# Nanobody substitutions against a Bosea recombinase domain protein

A site that mixes small polar residues with hydrophobic and charged ones poses a chemical problem: a binder must displace water from the greasy patches without leaving polar groups buried and unpaired. Here that site belonged to a resolvase/invertase-type recombinase catalytic domain-containing protein from Bosea, and the binder was a 126-residue nanobody. All structures and binding effects were computed, not measured.

Target sequence: MTVYQVKAFTRTSKENKRAASAAEALRLFREMQTGSGVTSCAVFQKGVLVSQSELERAANREQNLRA

Starting nanobody: EVQLLESGGGEVQPGGSLRLSCAASGFTISDYAMSWYRQAPGKQREWVSTIRTNGRIYYAESVKGRFTISRDNAKNTLYLQMSSLRAEDTAVYYCAAGDDGYITEGFGHEDAFKYWGQGTLVTVKP

In silico complex, binder last:
Amino acid sequence: MTVYQVKAFTRTSKENKRAASAAEALRLFREMQTGSGVTSCAVFQKGVLVSQSELERAANREQNLRA
Amino acid sequence: EVQLLESGGGEVQPGGSLRLSCAASGFTISDYAMSWYRQAPGKQREWVSTIRTNGRIYYAESVKGRFTISRDNAKNTLYLQMSSLRAEDTAVYYCAAGDDGYITEGFGHEDAFKYWGQGTLVTVKP
Repeated sequence: MTVYQVKAFTRTSKENKRAASAAEALRLFREMQTGSGVTSCAVFQKGVLVSQSELERAANREQNLRA
Repeated sequence: EVQLLESGGGEVQPGGSLRLSCAASGFTISDYAMSWYRQAPGKQREWVSTIRTNGRIYYAESVKGRFTISRDNAKNTLYLQMSSLRAEDTAVYYCAAGDDGYITEGFGHEDAFKYWGQGTLVTVKP
């Protein structure tokens, strides 16, 4: 079971949402990074920063398993 | 193994110049957003400058016109050319690498950067 945190940062605040899969984390990341005043948006797993390429590979793996 | 190694720090008189280097290994710097941050004693870490993967460059207002960020992809090295140095530029300078897709502007929150150097001290004598 995989739990991701997606964090969007402004200069003064941060917003944090949880995702149960890599695919959901990607969707949230793309949505949250467009928020007003957001200067960066990043994805974490167990408190460790996950690169966008690692996240994309995980999402592809999830889709292949469901296929 | 990924490493970022800063060098080039030292003591300098006001108005002087220094060039900082950040040698990277274990990844290709042109694939990442590369940034300089600095931290003065007793203060929070402050963003200084970013060069994006597409080559677009951003500076903090406090350093515009005095600092120049650049990279040499053949040497896999990030640079910060500092000129017209002032006492308030005294700090430990850090280079950082982050996923370019995680940064929406030049400034990014430090938590969005995956790799960090250990820092190099710049002291501008008052």

Numbering is sequential along each chain and follows no antibody scheme. Each design was made from the template, the best design up to that point. Substitutions lay in the nanobody's third binding loop, CDR3, unless noted.

## Gly108Asp

The model suggested that Gly108Asp hindered recognition of the target. Gly108 had grazed target Thr39 and Ser40, neither of which offers a carboxylate a countercharge. The variant could not be placed reliably, and the template stayed.

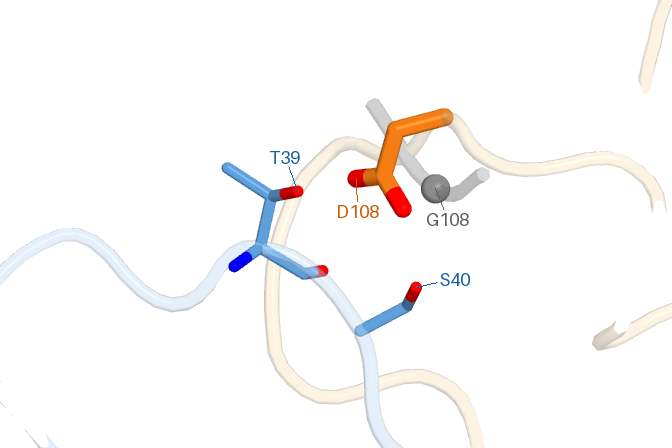
Gly108Asp near target Thr39 and Ser40, with the old side chain gray, the new one orange and target residues blue. Throughout, dashed lines are the polar contacts of just the one model drawn; some don't hold up in repeat predictions, and the text doesn't count them.

## His109Ser/Ala112Leu

The predicted affinity of His109Ser/Ala112Leu came out behind the template's. His109 had rested on target Phe9 and hydrogen-bonded through its backbone to Ser40, while Ala112 had skimmed target Ser40, Ala42 and Leu49. Either the lost ring or the added bulk might have been responsible; no dependable structure emerged.

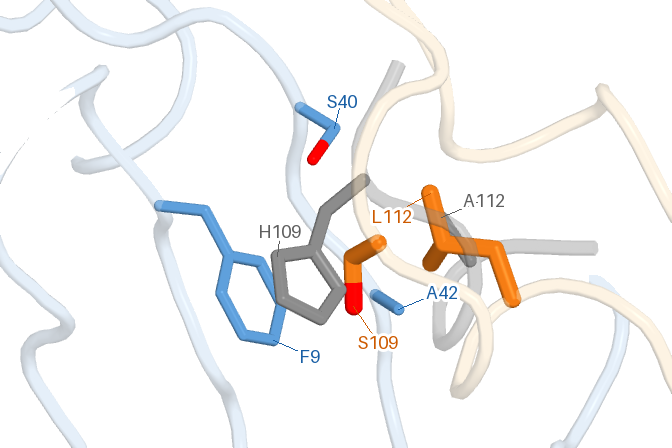
His109Ser/Ala112Leu with target Phe9, Ser40 and Ala42.

## Ile103Val

I'd call Ile103Val a predicted loser for binding. Ile103 had only brushed target Thr39 and Ser40, and the variant's placement was uncertain, so the contacts did not explain the cost of a shorter side chain.

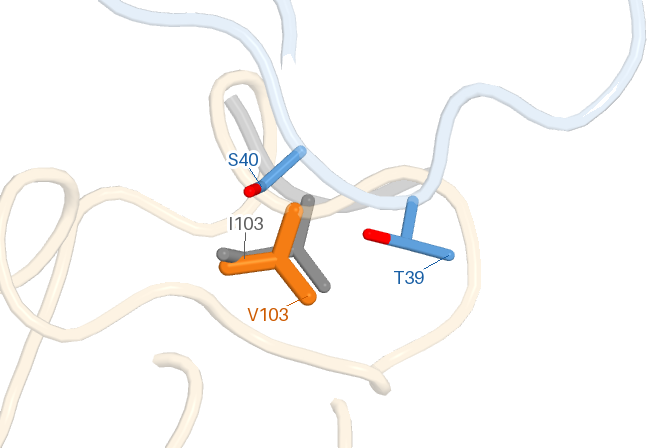
Ile103Val with target Thr39 and Ser40.

## Lys114Gln

The bottom line on Lys114Gln was essentially unchanged predicted binding. Lys114 had lain against target Leu49 and formed a salt bridge with Glu54. Tolerance of neutral glutamine suggested that this bridge contributed little, although the new geometry was unresolved. The template kept lysine.

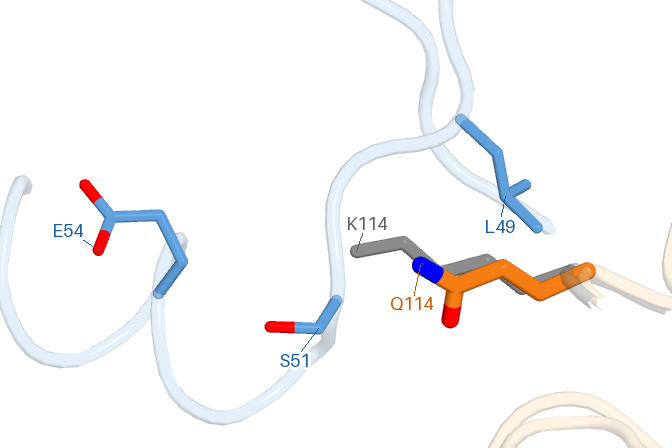
Lys114Gln with target Leu49, Ser51 and Glu54.

## Asp99His/Tyr102His

In terms of modelled binding, Asp99His/Tyr102His was a step backward. Asp99 had hydrogen-bonded to the backbone of target Gln52. Tyr102 had nestled among target Phe29, Cys41, Ala42, Val43, Leu49, Val50 and Gln52, bonding to the backbones of Cys41 and Val50. A smaller, more polar ring might fill that patch poorly, but the variant lacked a reliable pose and neither substitution was isolated.

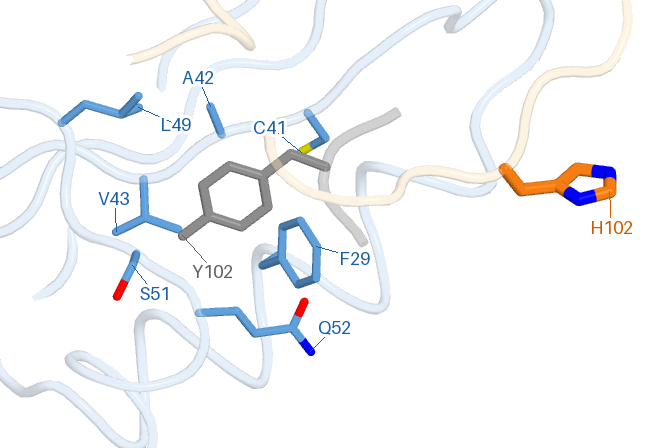
Tyr102His, laid onto the earlier design's pose, with target Phe29, Cys41, Ala42, Val43, Leu49, Ser51 and Gln52.

## Gly108Pro

The model suggested that Gly108Pro enhanced recognition. Like glycine, proline scarcely met target Thr39 and Ser40, but neighboring binder Phe107 gained a backbone hydrogen bond to Thr39. Proline's ring restricts backbone rotation and probably held the loop in a suitable shape. This design became the template.

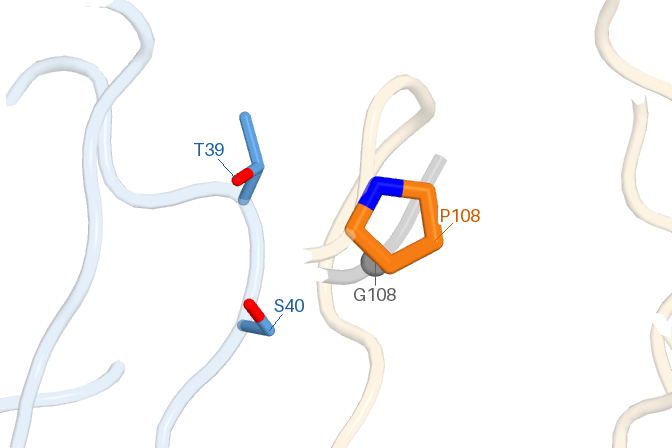
Gly108Pro with target Thr39 and Ser40.

## Pro108Ser

The computed affinity of Pro108Ser fell far behind the template's, with no trustworthy pose. Since proline had made only glancing contact with target Thr39 and Ser40, lost rigidity seemed a likelier cause than lost packing.

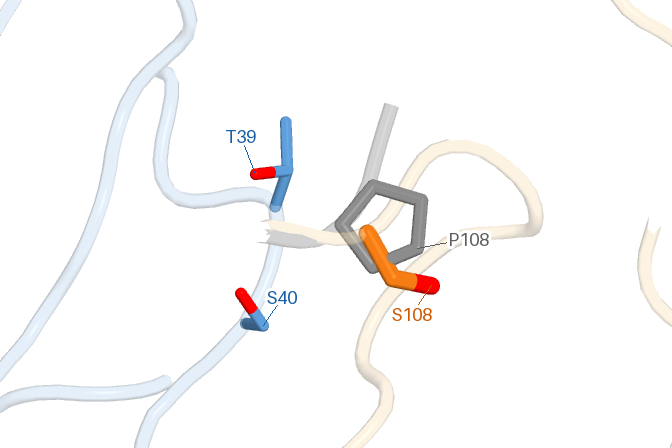
Pro108Ser with target Thr39 and Ser40.

## Thr104Lys/Phe107Gly

I'd call Thr104Lys/Phe107Gly a heavy loser in predicted binding. Both original residues had hydrogen-bonded through their backbones to target Thr39, and Phe107 had leaned on target Arg11. The variant could not be positioned with confidence; the long charged lysine, the missing aromatic ring or both may have unsettled the loop.

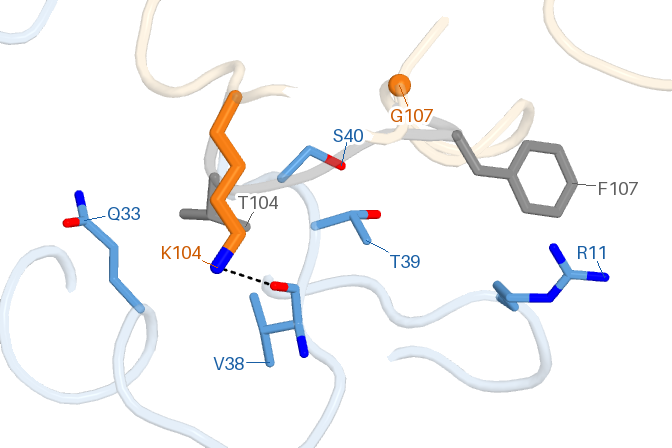
Thr104Lys/Phe107Gly with target Arg11, Gln33, Val38, Thr39 and Ser40.

## Glu105Leu

For Glu105Leu, the bottom line was greatly improved predicted binding. Leucine kept glutamate's backbone-to-backbone hydrogen bond with target Thr39 and added packing against that residue. Binder Thr104 also settled against Thr39, while giving up side-chain hydrogen bonds to the backbones of target Val38 and Thr39. A nonpolar neighbor plausibly suited the target threonine's methyl group better than a carboxylate had. Leu105 joined Pro108 in the template.

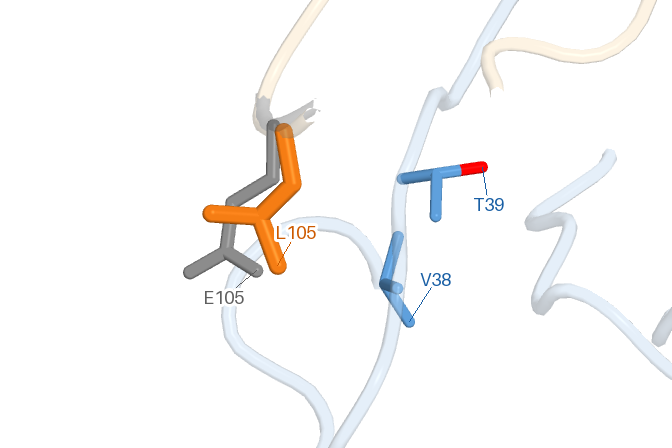
Glu105Leu with target Val38 and Thr39.

## Asp111Glu

In computed binding, Asp111Glu was a step back from the template. The longer acid retained contact with target Phe9 and formed salt bridges with Lys7 and Lys14. Elsewhere, binder Tyr102 gained contacts and Thr104 regained its bond to target Val38, but binder Asp99 and Thr104 lost packing against target Ser51 and Thr39, respectively. The new bridges may not have repaid that rearrangement and the cost of stripping water from the charges.

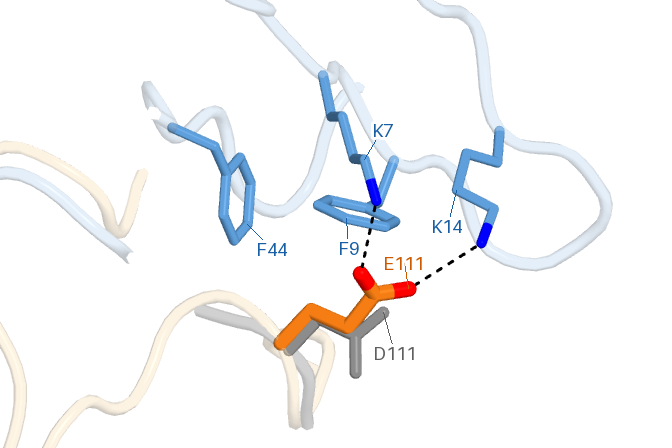
Asp111Glu with target Lys7, Phe9, Lys14 and Phe44.

## Thr104Ser/Pro108Ser

The model indicated that Thr104Ser/Pro108Ser severely hindered recognition, and it offered no firm pose. Thr104 had packed and paired backbones with target Thr39, which Pro108 touched lightly. Pro108Ser had already been costly alone, so this design could not reveal the share due to Thr104Ser.

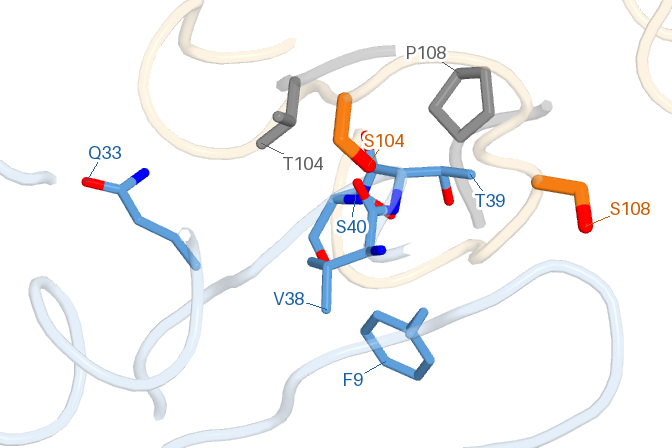
Thr104Ser/Pro108Ser, laid onto the earlier design's pose, with target Phe9, Gln33, Val38, Thr39 and Ser40.

## Gly101Asp/Tyr102Asp

The expected affinity of Gly101Asp/Tyr102Asp trailed the template's by a wide margin. Gly101 had grazed target Phe29, Gln33 and Gln52, while Tyr102 had covered target Phe29, Cys41, Ala42, Leu49 and Gln52. Adjacent carboxylates were probably a poor match for this largely nonpolar patch, though their placement remained uncertain.

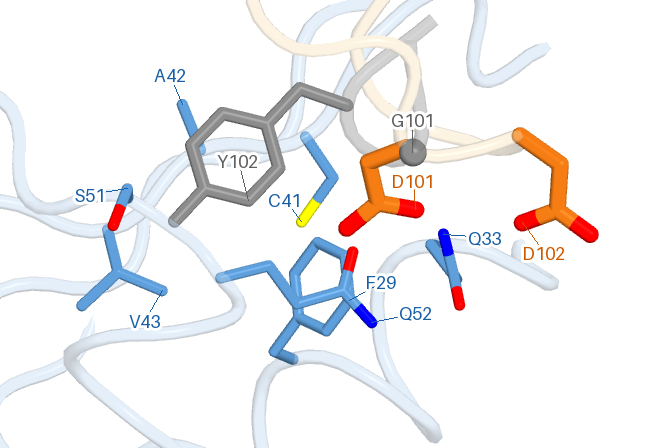
Gly101Asp/Tyr102Asp, laid onto the earlier design's pose, with target Phe29, Gln33, Cys41, Ala42, Val43, Ser51 and Gln52.

## Thr104Ser

I'd call Thr104Ser alone a big loser for predicted binding. Serine preserved both the backbone hydrogen bond and the packing with target Thr39, so the contacts did not account for the drop. Threonine's extra methyl group may have steadied an extended backbone or tightened the fit.

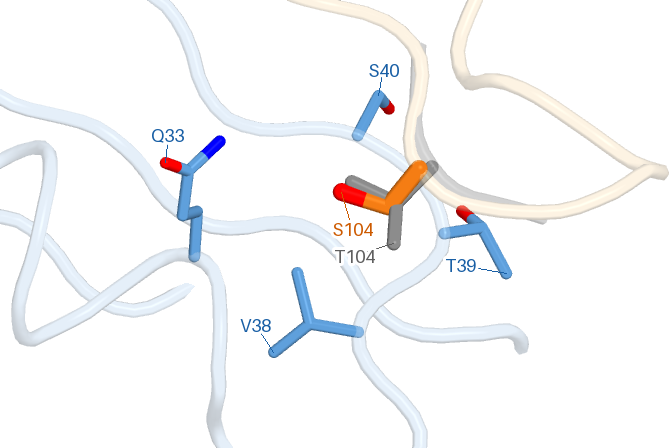
Thr104Ser with target Gln33, Val38, Thr39 and Ser40.

## Thr104Gln/Ala112Trp

The verdict on Thr104Gln/Ala112Trp was much poorer modelled binding. Glutamine replaced the branched threonine that had lain against target Thr39, and bulky tryptophan replaced an alanine that had just reached target Ser40, Ala42 and Leu49. Either could have disturbed the fit, and no reliable complex emerged.

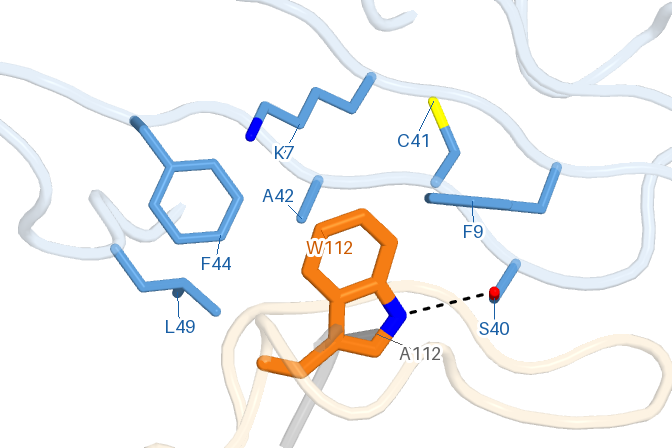
Ala112Trp with target Lys7, Phe9, Ser40, Cys41, Ala42, Phe44 and Leu49.

## Pro108Leu

In terms of predicted binding, Pro108Leu was a long step backward, leaving the pose in doubt. Leucine is nonpolar but lacks proline's ring, which suggested that backbone shape mattered more than hydrophobicity at this light contact with target Thr39 and Ser40.

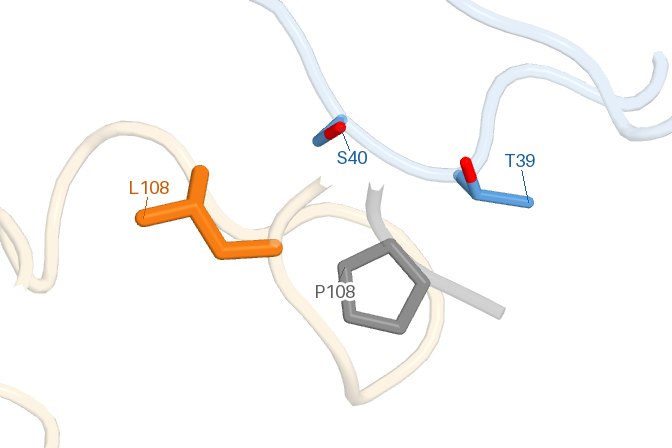
Pro108Leu with target Thr39 and Ser40.

## Gly101Ala

The model suggested that Gly101Ala left recognition about the same. Where glycine had made only faint contacts, alanine pressed against target Gln52 and hydrogen-bonded through its backbone to Gln33. Binder Tyr102 also gained packing with target Val43 and Ser51. These additions brought no clear benefit, and the template kept glycine.

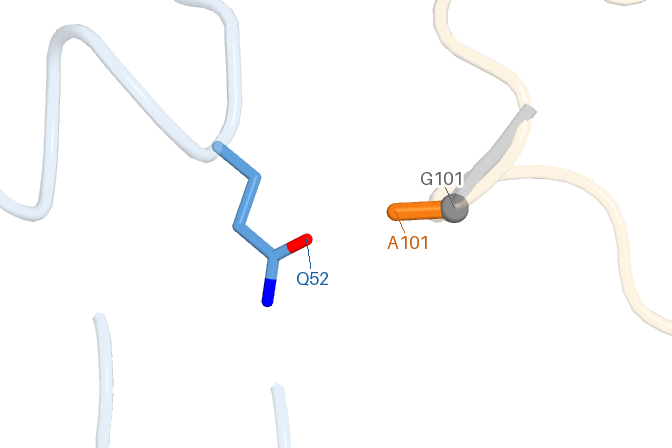
Gly101Ala with target Gln52.

## Gly106His

The modelled affinity of Gly106His came out far behind the template's. Both residues merely skimmed target Thr39, and the loss of packing between binder Asp99 and target Ser51 hardly explained so large a fall. The loop may have needed backbone angles that glycine adopts most easily.

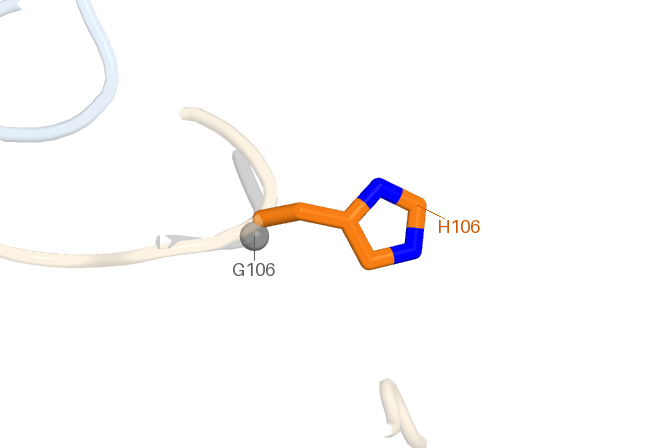
Gly106His, with no target residue close enough to be drawn.

## Pro108Glu

I'd call Pro108Glu a major loser in computed binding. Glutamate replaced the proline that had brushed target Thr39 and Ser40, and the variant found no convincing pose. Polar, nonpolar and charged replacements had now all fared badly, supporting a conformational role for proline.

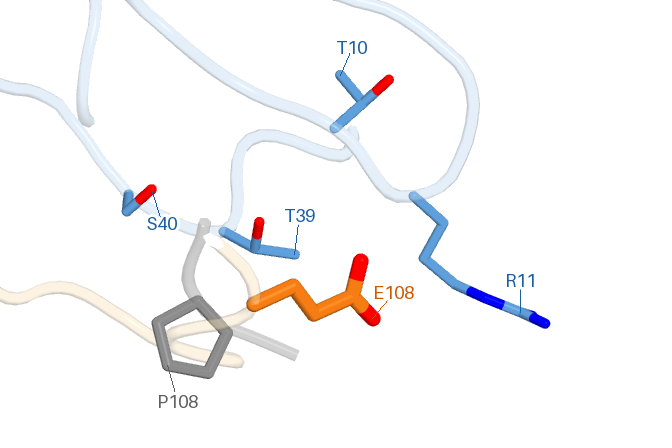
Pro108Glu with target Thr10, Arg11, Thr39 and Ser40.

## Arg52Lys/Lys114Arg

In predicted binding, Arg52Lys/Lys114Arg was an improvement over the template. Binder position 52, in CDR2, had no lasting target contact with either side chain. Lys114 in this template had only packed against target Leu49; arginine kept that contact and added a salt bridge to target Glu54, perhaps helped by its long, broad guanidinium group. Binder framework residue Glu61 also gained a salt bridge to target Arg11, and binder Tyr102 a hydrogen bond to the backbone of target Gln52. Neither substitution could be credited alone, and both were kept.

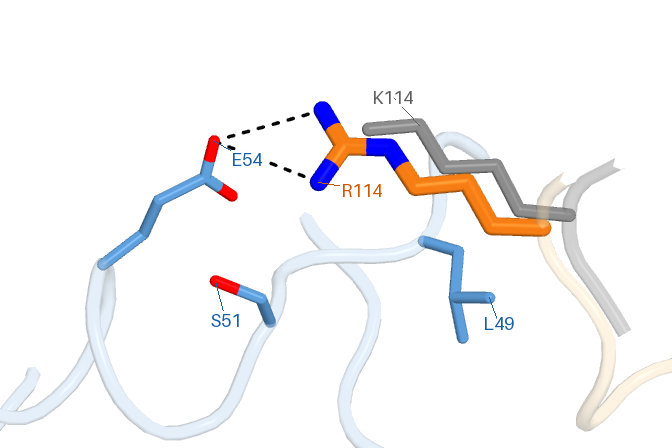
Lys114Arg with target Leu49, Ser51 and Glu54.

## Arg52Lys/Glu105Leu/Gly108Pro/Lys114Arg

The highest-ranked design carried these four substitutions and was predicted to bind far better than the starting nanobody.

Final sequence: EVQLLESGGGEVQPGGSLRLSCAASGFTISDYAMSWYRQAPGKQREWVSTIKTNGRIYYAESVKGRFTISRDNAKNTLYLQMSSLRAEDTAVYYCAAGDDGYITLGFPHEDAFRYWGQGTLVTVKP

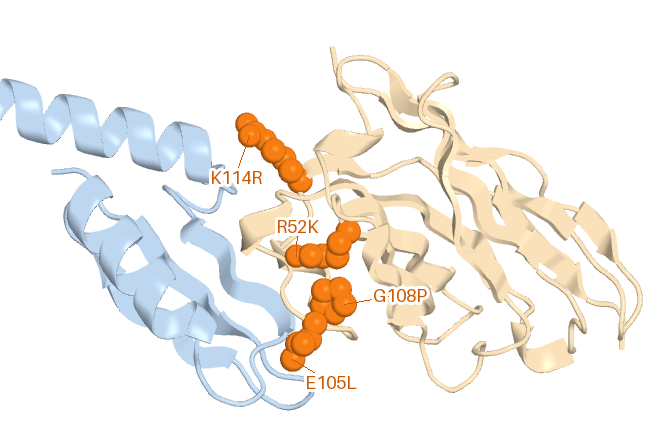
The whole final complex, with the target pale blue, the binder pale orange and side chains that differ from the start as orange spheres.

## What this target wants from a binder

The predictions favored a CDR3 that ran along the target strand from Thr39 to Cys41, held by backbone hydrogen bonds from binder positions 102, 104, 105, 107 and 109. Rings accompanied this pairing: binder Tyr102 against target Phe29, Cys41, Ala42 and Leu49, Phe107 against target Arg11, and His109 against target Phe9. Designs replacing those rings ranked lower, though each carried a second substitution.

The clearest preferences in the binder were for threonine at 104 and nonpolar leucine at 105, beside target Thr39, and for glycine at 106 and proline at 108, probably for loop shape. Isoleucine was favored over valine at 103, and aspartate over glutamate at 111, while 101 accepted glycine or alanine. Arginine at 114 appeared to suit target Leu49 and Glu54, although a need for charge there was not established.

The predictions argued against trimming Thr104, replacing Gly106 or Pro108 and, less certainly, enlarging Ala112 or placing acids at 101 and 102. They also cautioned against adding contacts for their own sake, since even new salt bridges could accompany weaker predicted binding.